A Designed Minibinder for a Calmodulin-Like Protein

The target was calmodulin-like isoform X1 from Gigantopelta aegis, or possibly one domain of it: MASIRPEMENEIREAFTMNCQSDNRLALNGLGNVLRSVGLSPTEMQLRKIAGEYEQRSMKTLDVTEVLKIVAKYGFQPEATEDLREALRIFDKDGNGYINVGEFRHVLVSLGEKLADEEVDELMRELNMTGDGQFSYDDLINVIKSLN

The starting design was a 72-residue binder with three helices: SRRRRVYRQFLADIREFYEKYPDLDALTEEEREAYAQYIASFLVYMLLLGRPGHEARLERARRRHRAVIEAP

Predicted starting complex, target first:
Amino acid sequence: MASIRPEMENEIREAFTMNCQSDNRLALNGLGNVLRSVGLSPTEMQLRKIAGEYEQRSMKTLDVTEVLKIVAKYGFQPEATEDLREALRIFDKDGNGYINVGEFRHVLVSLGEKLADEEVDELMRELNMTGDGQFSYDDLINVIKSLN
Amino acid sequence: SRRRRVYRQFLADIREFYEKYPDLDALTEEEREAYAQYIASFLVYMLLLGRPGHEARLERARRRHRAVIEAP
């Protein structure tokens, strides 16, 4: 059994209790929620692999001991804001860590479903992006983190 | 909270995507659009007042993005 910190074990036990069924067992499709509740970042591929392994053994639910073994075995990565920074690089064609405010506005209205002008204006106010200069996406990351 | 779960789901998806597609310049137009659309929909969801339409928009964008990650 790997070295799960006692604090993390307690968090897992609490998350398990909030997500388990009345028989103190967790459905396999609830595993991701338990892991995310304690700050872990499982991929969908990891979750499917784990579910498949248990289904192959005719197991459709987990007790808390099994969840703890899974966490110890797989060592899921914690969430990292660096992943958000990497996502935002698609808007930074110059690779300088800054987003042009006008370009950011254009992307918001041209990709996917259009926002109403009022929604775009509200978003820009929330981001303090009312100028026409460049905007550091570290500032954007900090705004998003403050909302959690 | 729902916002926190969405945030963590988004980060996990981005990590998985980058492992498969580490060079954004090598993406096809379709792959780039799906990726950018997912990121934009996520930002809208996180930054605006949680309107029901934005949740649905994010789910559609995520579904499109997952199809890119899961393609052979």
């Amino acid at each position: 059994m790997a070295s799960i910190r006692p604090e993390m074990e307690n968090e897992i036990r609490e998350a398990f209790t909030m997500n388990c069924q009345s028989d103190n067992r967790l459905a396999l499709n609830g595993l991701g929620n338990v892991l995310r509740s304690v700050g872990l970042s499982p991929t969908e591929m990891q979750l499917r692999k784990i579910a498949g392994e248990y289904e192959q053994r005719s197991m459709k639910t987990l007790d808390v001991t099994e969840v703890l073994k899974i966490v110890a075995k797989y060592g899921f990565q914690p969430e990292a804001t660096e992943d958000l920074r990497e996502a935002l690089r698609i808007f930074d064609k110059d690779g300088n860590g800054y987003i042009n405010v006008g370009e950011f506005r254009h992307v918001l209205v041209s990709l996917g479903e259009k926002l109403a002008d009022e929604e775009v204006d509200e978003l820009m106010r929330e981001l303090n992006m009312t100028g026409d200069g460049q905007f550091s996406y570290d500032d954007l990351i900090n705004v998003i983190k403050s909302l959690n | 909270s729902r916002r926190r779960r969405v945030y963590r789901q988004f980060l996990a998806d981005i990590r998985e995507f980058y492992e498969k597609y580490p060079d954004l310049d090598a993406l096809t137009e379709e792959e780039r659009e799906a990726y950018a659309q997912y990121i934009a929909s996520f930002l809208v969801y996180m930054l605006l007042l949680g309107r029901p339409g934005h949740e649905a928009r994010l789910e559609r964008a995520r579904r499109r993005h997952r199809a890119v990650i899961e393609a052979p």

The site included a polar stretch of the target from Arg36 to Met45, an acidic patch at Glu79 and Asp83, and a hydrophobic surface involving Ala87, Phe91, Phe104, Leu140 and Ile144. All structures and effects on binding described here were a model's predictions, not measurements. Each step was compared with the best design up to that point, called the reference.

The first step, R15Y in helix 1, weakened predicted binding. The binder's Arg15 had formed a salt bridge with the target's Asp83, donated a hydrogen bond to the backbone of Pro78 and touched Gln77. Tyrosine kept only a contact with Asp83, and the binder's Arg8 lost its partners too. A neutral ring was probably a poor substitute for a long cation beside this acidic patch.

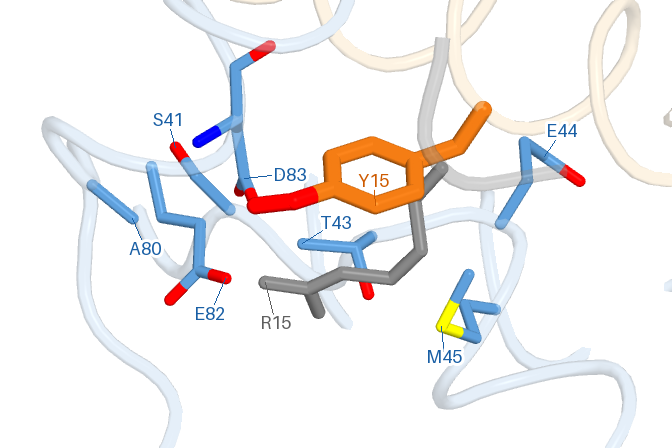
R15Y near the target's Ala80 and Asp83, with the old side chain in gray, the new one in orange and target residues in blue. Here and below, any dashes link polar atoms that lie close in one sampled model; the text counts only contacts that most of the models share.

Combining R15L with R66N made predicted binding much weaker. Like tyrosine, Leu15 lay against the target's Asp83 with no charge to offer it. In helix 3, Asn66 gave up the arginine's contact with the target's Glu44, although it also removed a positive charge near Arg48. Either replacement could have contributed to the drop.

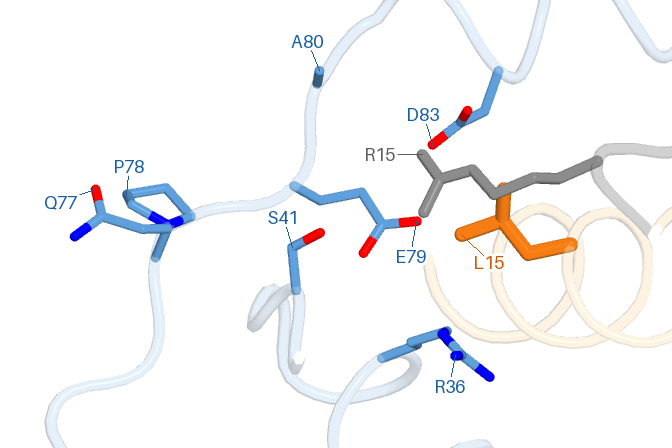
R15L with the target's Gln77, Pro78 and Asp83.

The pair F10L and I39M was computed to be unfavorable. The binder's Phe10 had rested on the target's Ala87, whereas the smaller leucine only grazed Leu84. Met39, in helix 2, met Ala87 and Phe91 just as isoleucine had. Poorer coverage of Ala87 was a plausible cause, but neither replacement was tested alone.

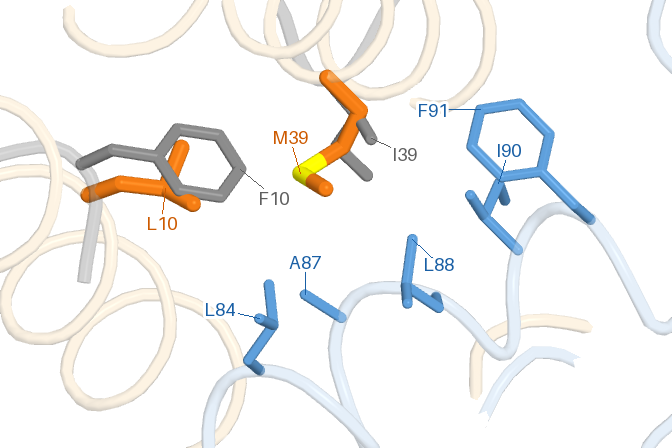
F10L and I39M among the target's Leu84, Ala87 and Phe91.

With R15K and R57D, the design ranked lower. Lys15 preserved the charge but made only faint contact with the target's Gln77 and Asp83, suggesting that arginine's reach and hydrogen-bonding group mattered too. Arg57 in helix 3 had lain along the target's Glu113 and Leu115 and bonded to the Lys114 backbone. Aspartate lost these contacts and put a negative charge beside Glu113, a second possible penalty.

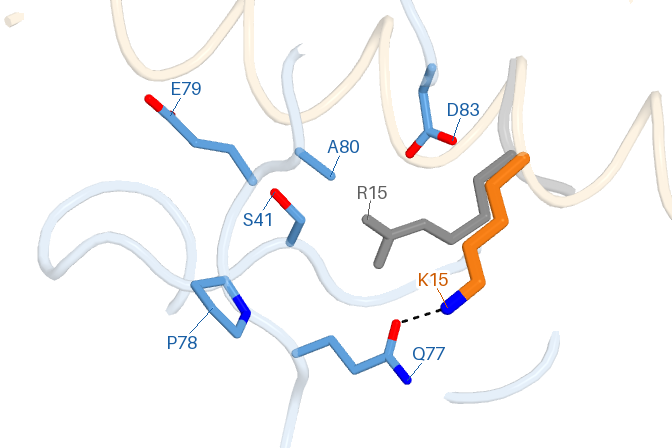
R15K with the target's Gln77, Pro78 and Asp83.

H54N, in helix 3, was predicted to be harmless but no improvement. Histidine had only skimmed the target's Leu115 and Glu119, and asparagine found no lasting partner, so there was apparently little to lose. The reference was kept.

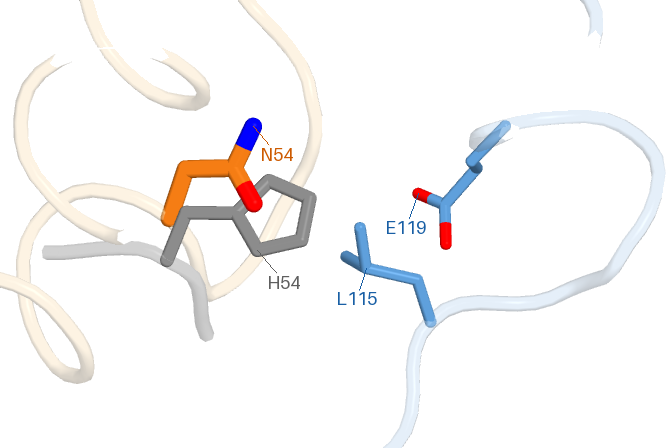
H54N near the target's Leu115 and Glu119.

The replacement E16A was expected to hurt binding. Glu16, in the binder's first helix, had touched the target's Thr43 and Met45 and hydrogen-bonded to the backbone of Glu44. Alanine, short and nonpolar, did none of this, and the salt bridge from the binder's Arg62 to Glu44 also disappeared. The glutamate seemed to help secure this edge of the site.

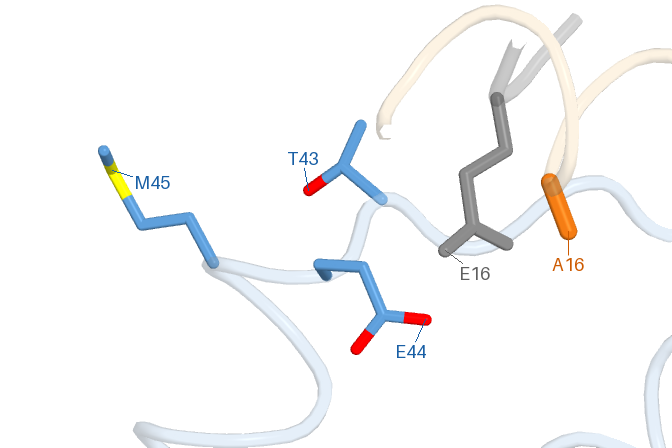
E16A beside the target's Thr43, Glu44 and Met45.

Predicted binding hardly changed with L11Y, which was not adopted. The binder's Leu11 had sat against the target's Asp83 and Leu84. Tyrosine extended to Ser41, Glu79 and Ala80 as well, hydrogen-bonding to Asp83 and the Ala80 backbone. The richer contacts did not explain the flat result, though the cost of stripping water from polar groups may have offset them.

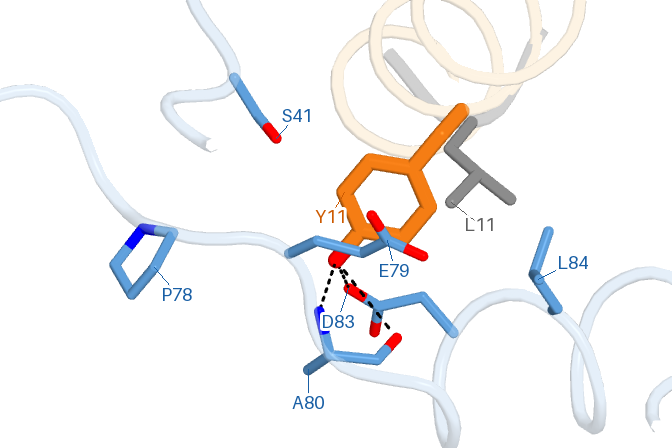
L11Y among the target's Ser41, Glu79, Ala80, Asp83 and Leu84.

Together, E16Y and M46F were predicted to be harmful. Tyr16, like alanine before it, held no steady contact with the target, and the binder's Arg62 again lost its salt bridge to Glu44. In helix 2, Phe46 spread beyond methionine's partner, the target's Ile144, to Leu147 and Asn148. Any benefit from the ring may have been masked by the loss of Glu16.

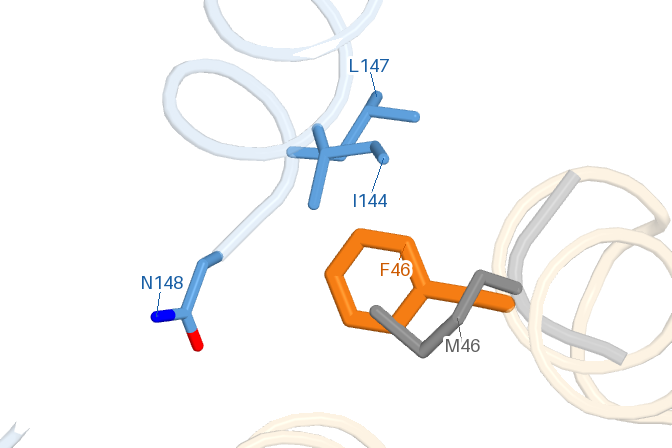
M46F with the target's Ile144, Leu147 and Asn148.

Predicted binding was also weaker after Q9I and D13L, both in helix 1. Gln9 had hydrogen-bonded to the target's Glu44, while isoleucine merely brushed Arg36 and Ser37. Leu13 exchanged aspartate's slight contact with Glu44 for one with Arg36, which the binder's Arg8 no longer engaged. Hydrophobic side chains may have suited this polar stretch poorly, though their separate effects were unknown.

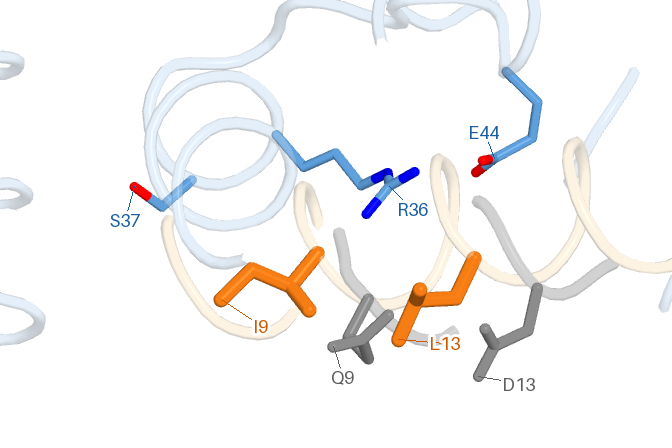
Q9I and D13L near the target's Arg36, Ser37 and Glu44.

L43K was computed to be strongly unfavorable. From helix 2, Leu43 had nestled among the target's Phe104, Leu140 and Ile144. Lysine still reached Phe104 and Leu140, and traded Ile144 for Phe135, but it carried a charge into a nonpolar pocket with no acidic partner. Burying that charge was the likely cost.

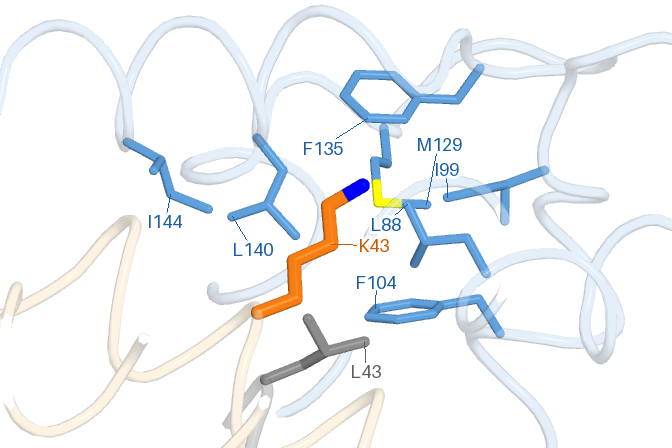
L43K among the target's Phe104, Phe135, Leu140 and Ile144.

The step combining R5S and L11I ranked level with the reference and was set aside. In helix 1, Arg5 had been in marginal contact with the target's Asn33, and serine instead hydrogen-bonded to Arg36. Ile11 retained leucine's contacts with the target's Asp83 and Leu84 and added Glu79. Position 11 again appeared tolerant of a different shape.

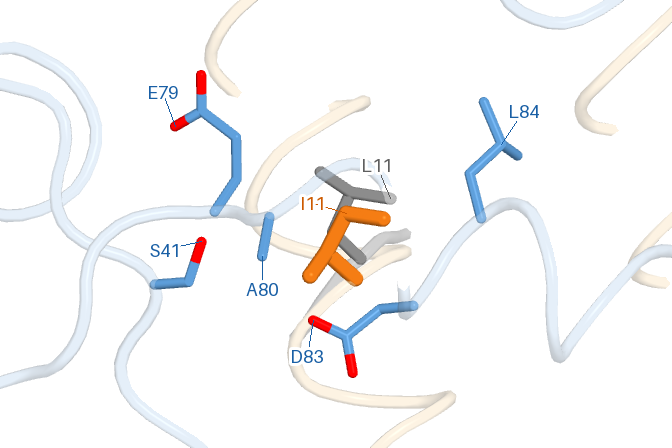
L11I with the target's Glu79, Asp83 and Leu84.

M46Q strengthened predicted binding and became the new reference. The binder's methionine had leaned on the target's Ile144, whereas glutamine hydrogen-bonded to Asn148, the last residue of the target chain. The binder's Arg3 also gained contact with Asn148. At this rim of the hydrophobic surface, an amide of similar length to methionine probably offered a better match to the polar neighbor.

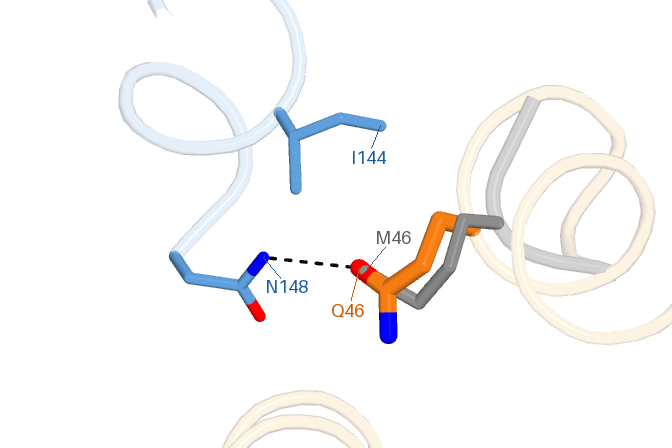
M46Q beside the target's Ile144 and Asn148.

L24F, in the loop after helix 1, was computed to be neutral and was not retained. Leucine had touched the target's Arg89 and Ile90, and phenylalanine touched only Ile90. Either hydrophobic side chain seemed adequate to cover that isoleucine.

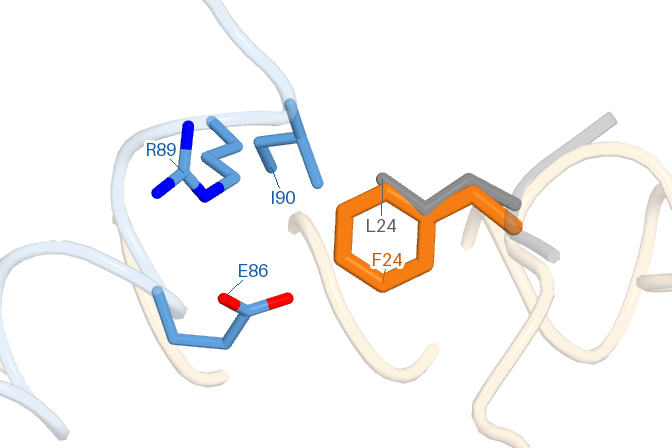
L24F near the target's Arg89 and Ile90.

The design carrying R8Q and Q46R ranked far lower. Arg8, in helix 1, had made a salt bridge with the target's Glu79 and a hydrogen bond to the Arg36 backbone. Glutamine gave up both, but hydrogen-bonded to Glu79 and, through its backbone, to Ser41. Arg46 abandoned the bond to the target's Asn148 for one to the Ile144 backbone and a contact with Leu147. Losing the Asn148 bond may have mattered, but the size of the drop could not be assigned to either replacement.

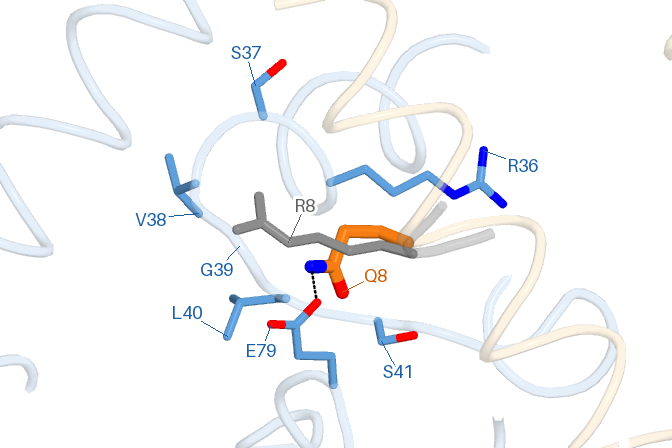
R8Q among the target's Arg36, Gly39, Leu40, Ser41 and Glu79.

Y7L was expected to hurt. The binder's Tyr7 had spanned the target's Ile144 and Asn148, but leucine reached only Asn148. Next to it in helix 1, Arg8 lost hold of the target's Arg36 and Glu79. The large ring probably both covered Ile144 and helped seat this end of the helix.

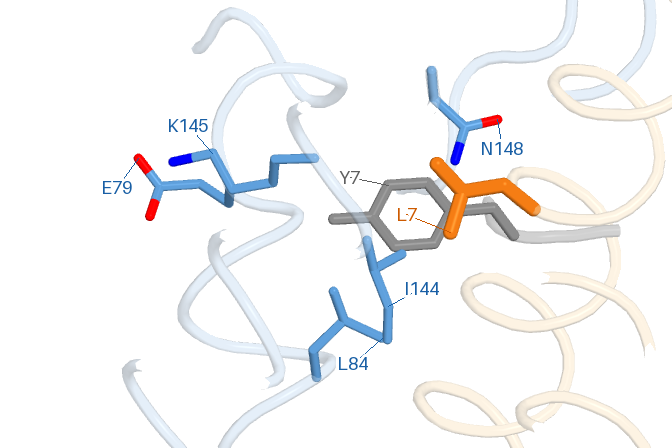
Y7L with the target's Ile144 and Asn148.

L43I left predicted binding about where it was, so the reference stood. Isoleucine stayed against the target's Phe104 and Leu140, although it no longer met Ile144. Set beside the lysine result, this suggested that the pocket depended more on nonpolar character than on exact branching.

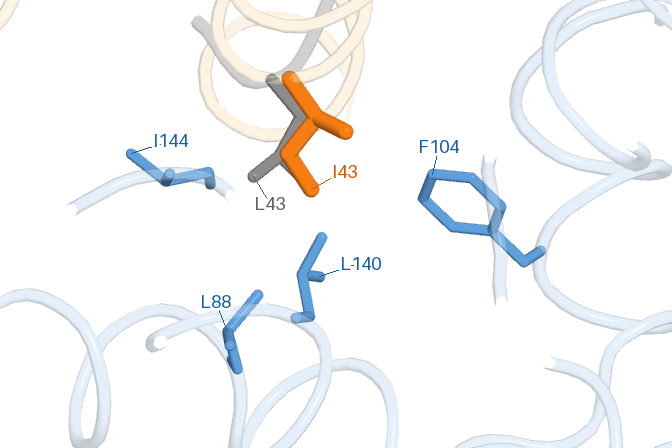
L43I among the target's Phe104, Leu140 and Ile144.

The replacements R8A and Y18L were together computed to be favorable, and both entered the reference. Ala8 lacked arginine's salt bridge to the target's Glu79, yet lay against Arg36, Ser41 and Glu79 and made a backbone hydrogen bond to Ser41. Tyr18 had bonded to the target's Asp83 and touched Glu86, while leucine only grazed Glu86. The binder's Ala12 and Arg15 also gained hydrogen bonds to Ser41, with Arg15 releasing Pro78.

Smaller side chains may have let helix 1 settle against the target's Ser41 loop, but neither replacement could be credited alone. Gln8 had made the same kind of backbone bond in a much lower-ranked design, so that bond was no guarantee of a gain.

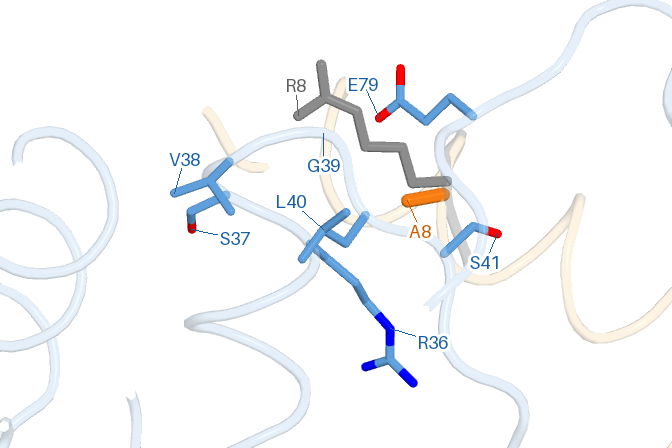
R8A among the target's Arg36, Ser41 and Glu79.

R5E had no clear effect on predicted binding and was not carried forward. The binder's Arg5 now lay against the target's Asn33 and Arg36, while glutamate scarcely reached Asn33 and formed no salt bridge with Arg36. Tolerance of a charge reversal suggested that this position contributed little.

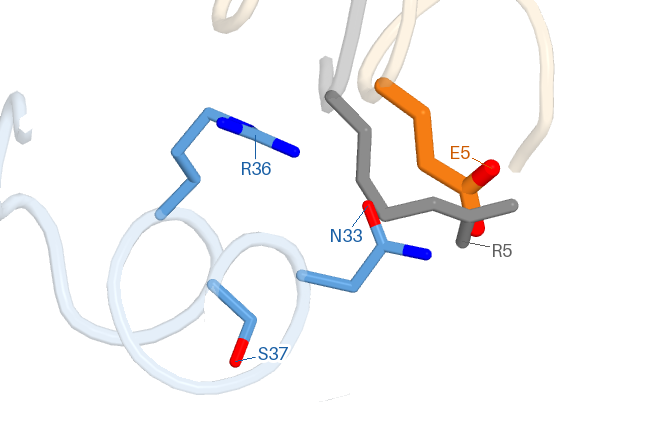
R5E near the target's Asn33 and Arg36.

Pairing F10W with V44A gave weaker predicted binding. Trp10 kept the contact with the target's Ala87 and added Leu84, and Ala44 in helix 2 still touched Leu115. Those contacts did not explain the decline. The binder's Gln46 and Leu47 both lost contact with the target's Ile144, however, so the altered side-chain volumes may have shifted helix 2.

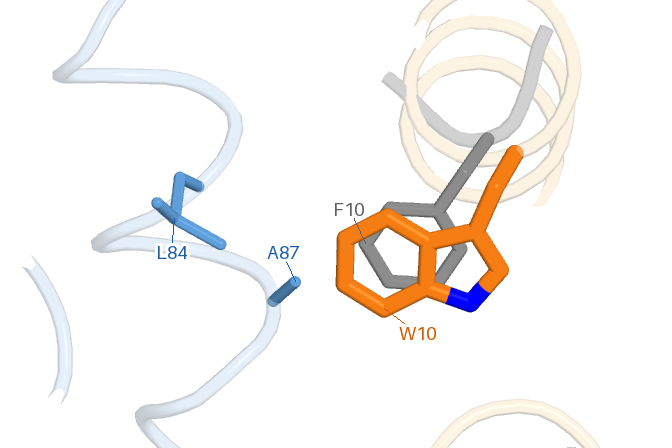
F10W with the target's Leu84 and Ala87.

The best design overall carried M46Q, R8A and Y18L. It ranked far above the start, and its interface was predicted with confidence: SRRRRVYAQFLADIREFLEKYPDLDALTEEEREAYAQYIASFLVYQLLLGRPGHEARLERARRRHRAVIEAP

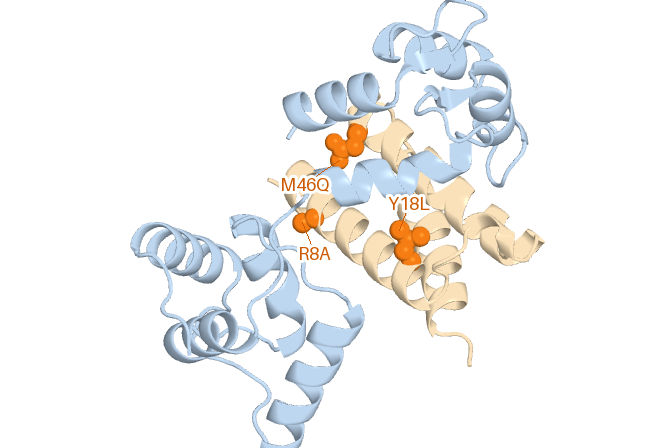
The final complex, with the target in pale blue, the binder in pale orange and side chains that differ from the start as orange spheres.

For this target, the predictions favored a hydrophobic center with well-placed polar groups around it. Binder position 43 called for a nonpolar side chain, leucine or isoleucine, against the target's Phe104 and Leu140, and Tyr7 was preferred to leucine over Ile144. The binder's Phe10, Ile39, Val44 and Leu47 extended this surface, though the first three were changed only in pairs and the last not at all. At the edges, the predictions favored Arg15 facing the target's Asp83, Glu16 at the Glu44 backbone and Gln46 beside Asn148, along with the combination of Ala8 and Leu18. Binder positions 5, 11, 24 and 54 tolerated the alternatives tried.

The predictions argued against burying a charge at binder position 43 or giving up Arg15, Glu16 or Tyr7. On the weaker evidence of paired replacements, they also discouraged an acid at position 57 beside the target's Glu113, hydrophobic residues at 9 and 13, and Gln8 combined with Arg46.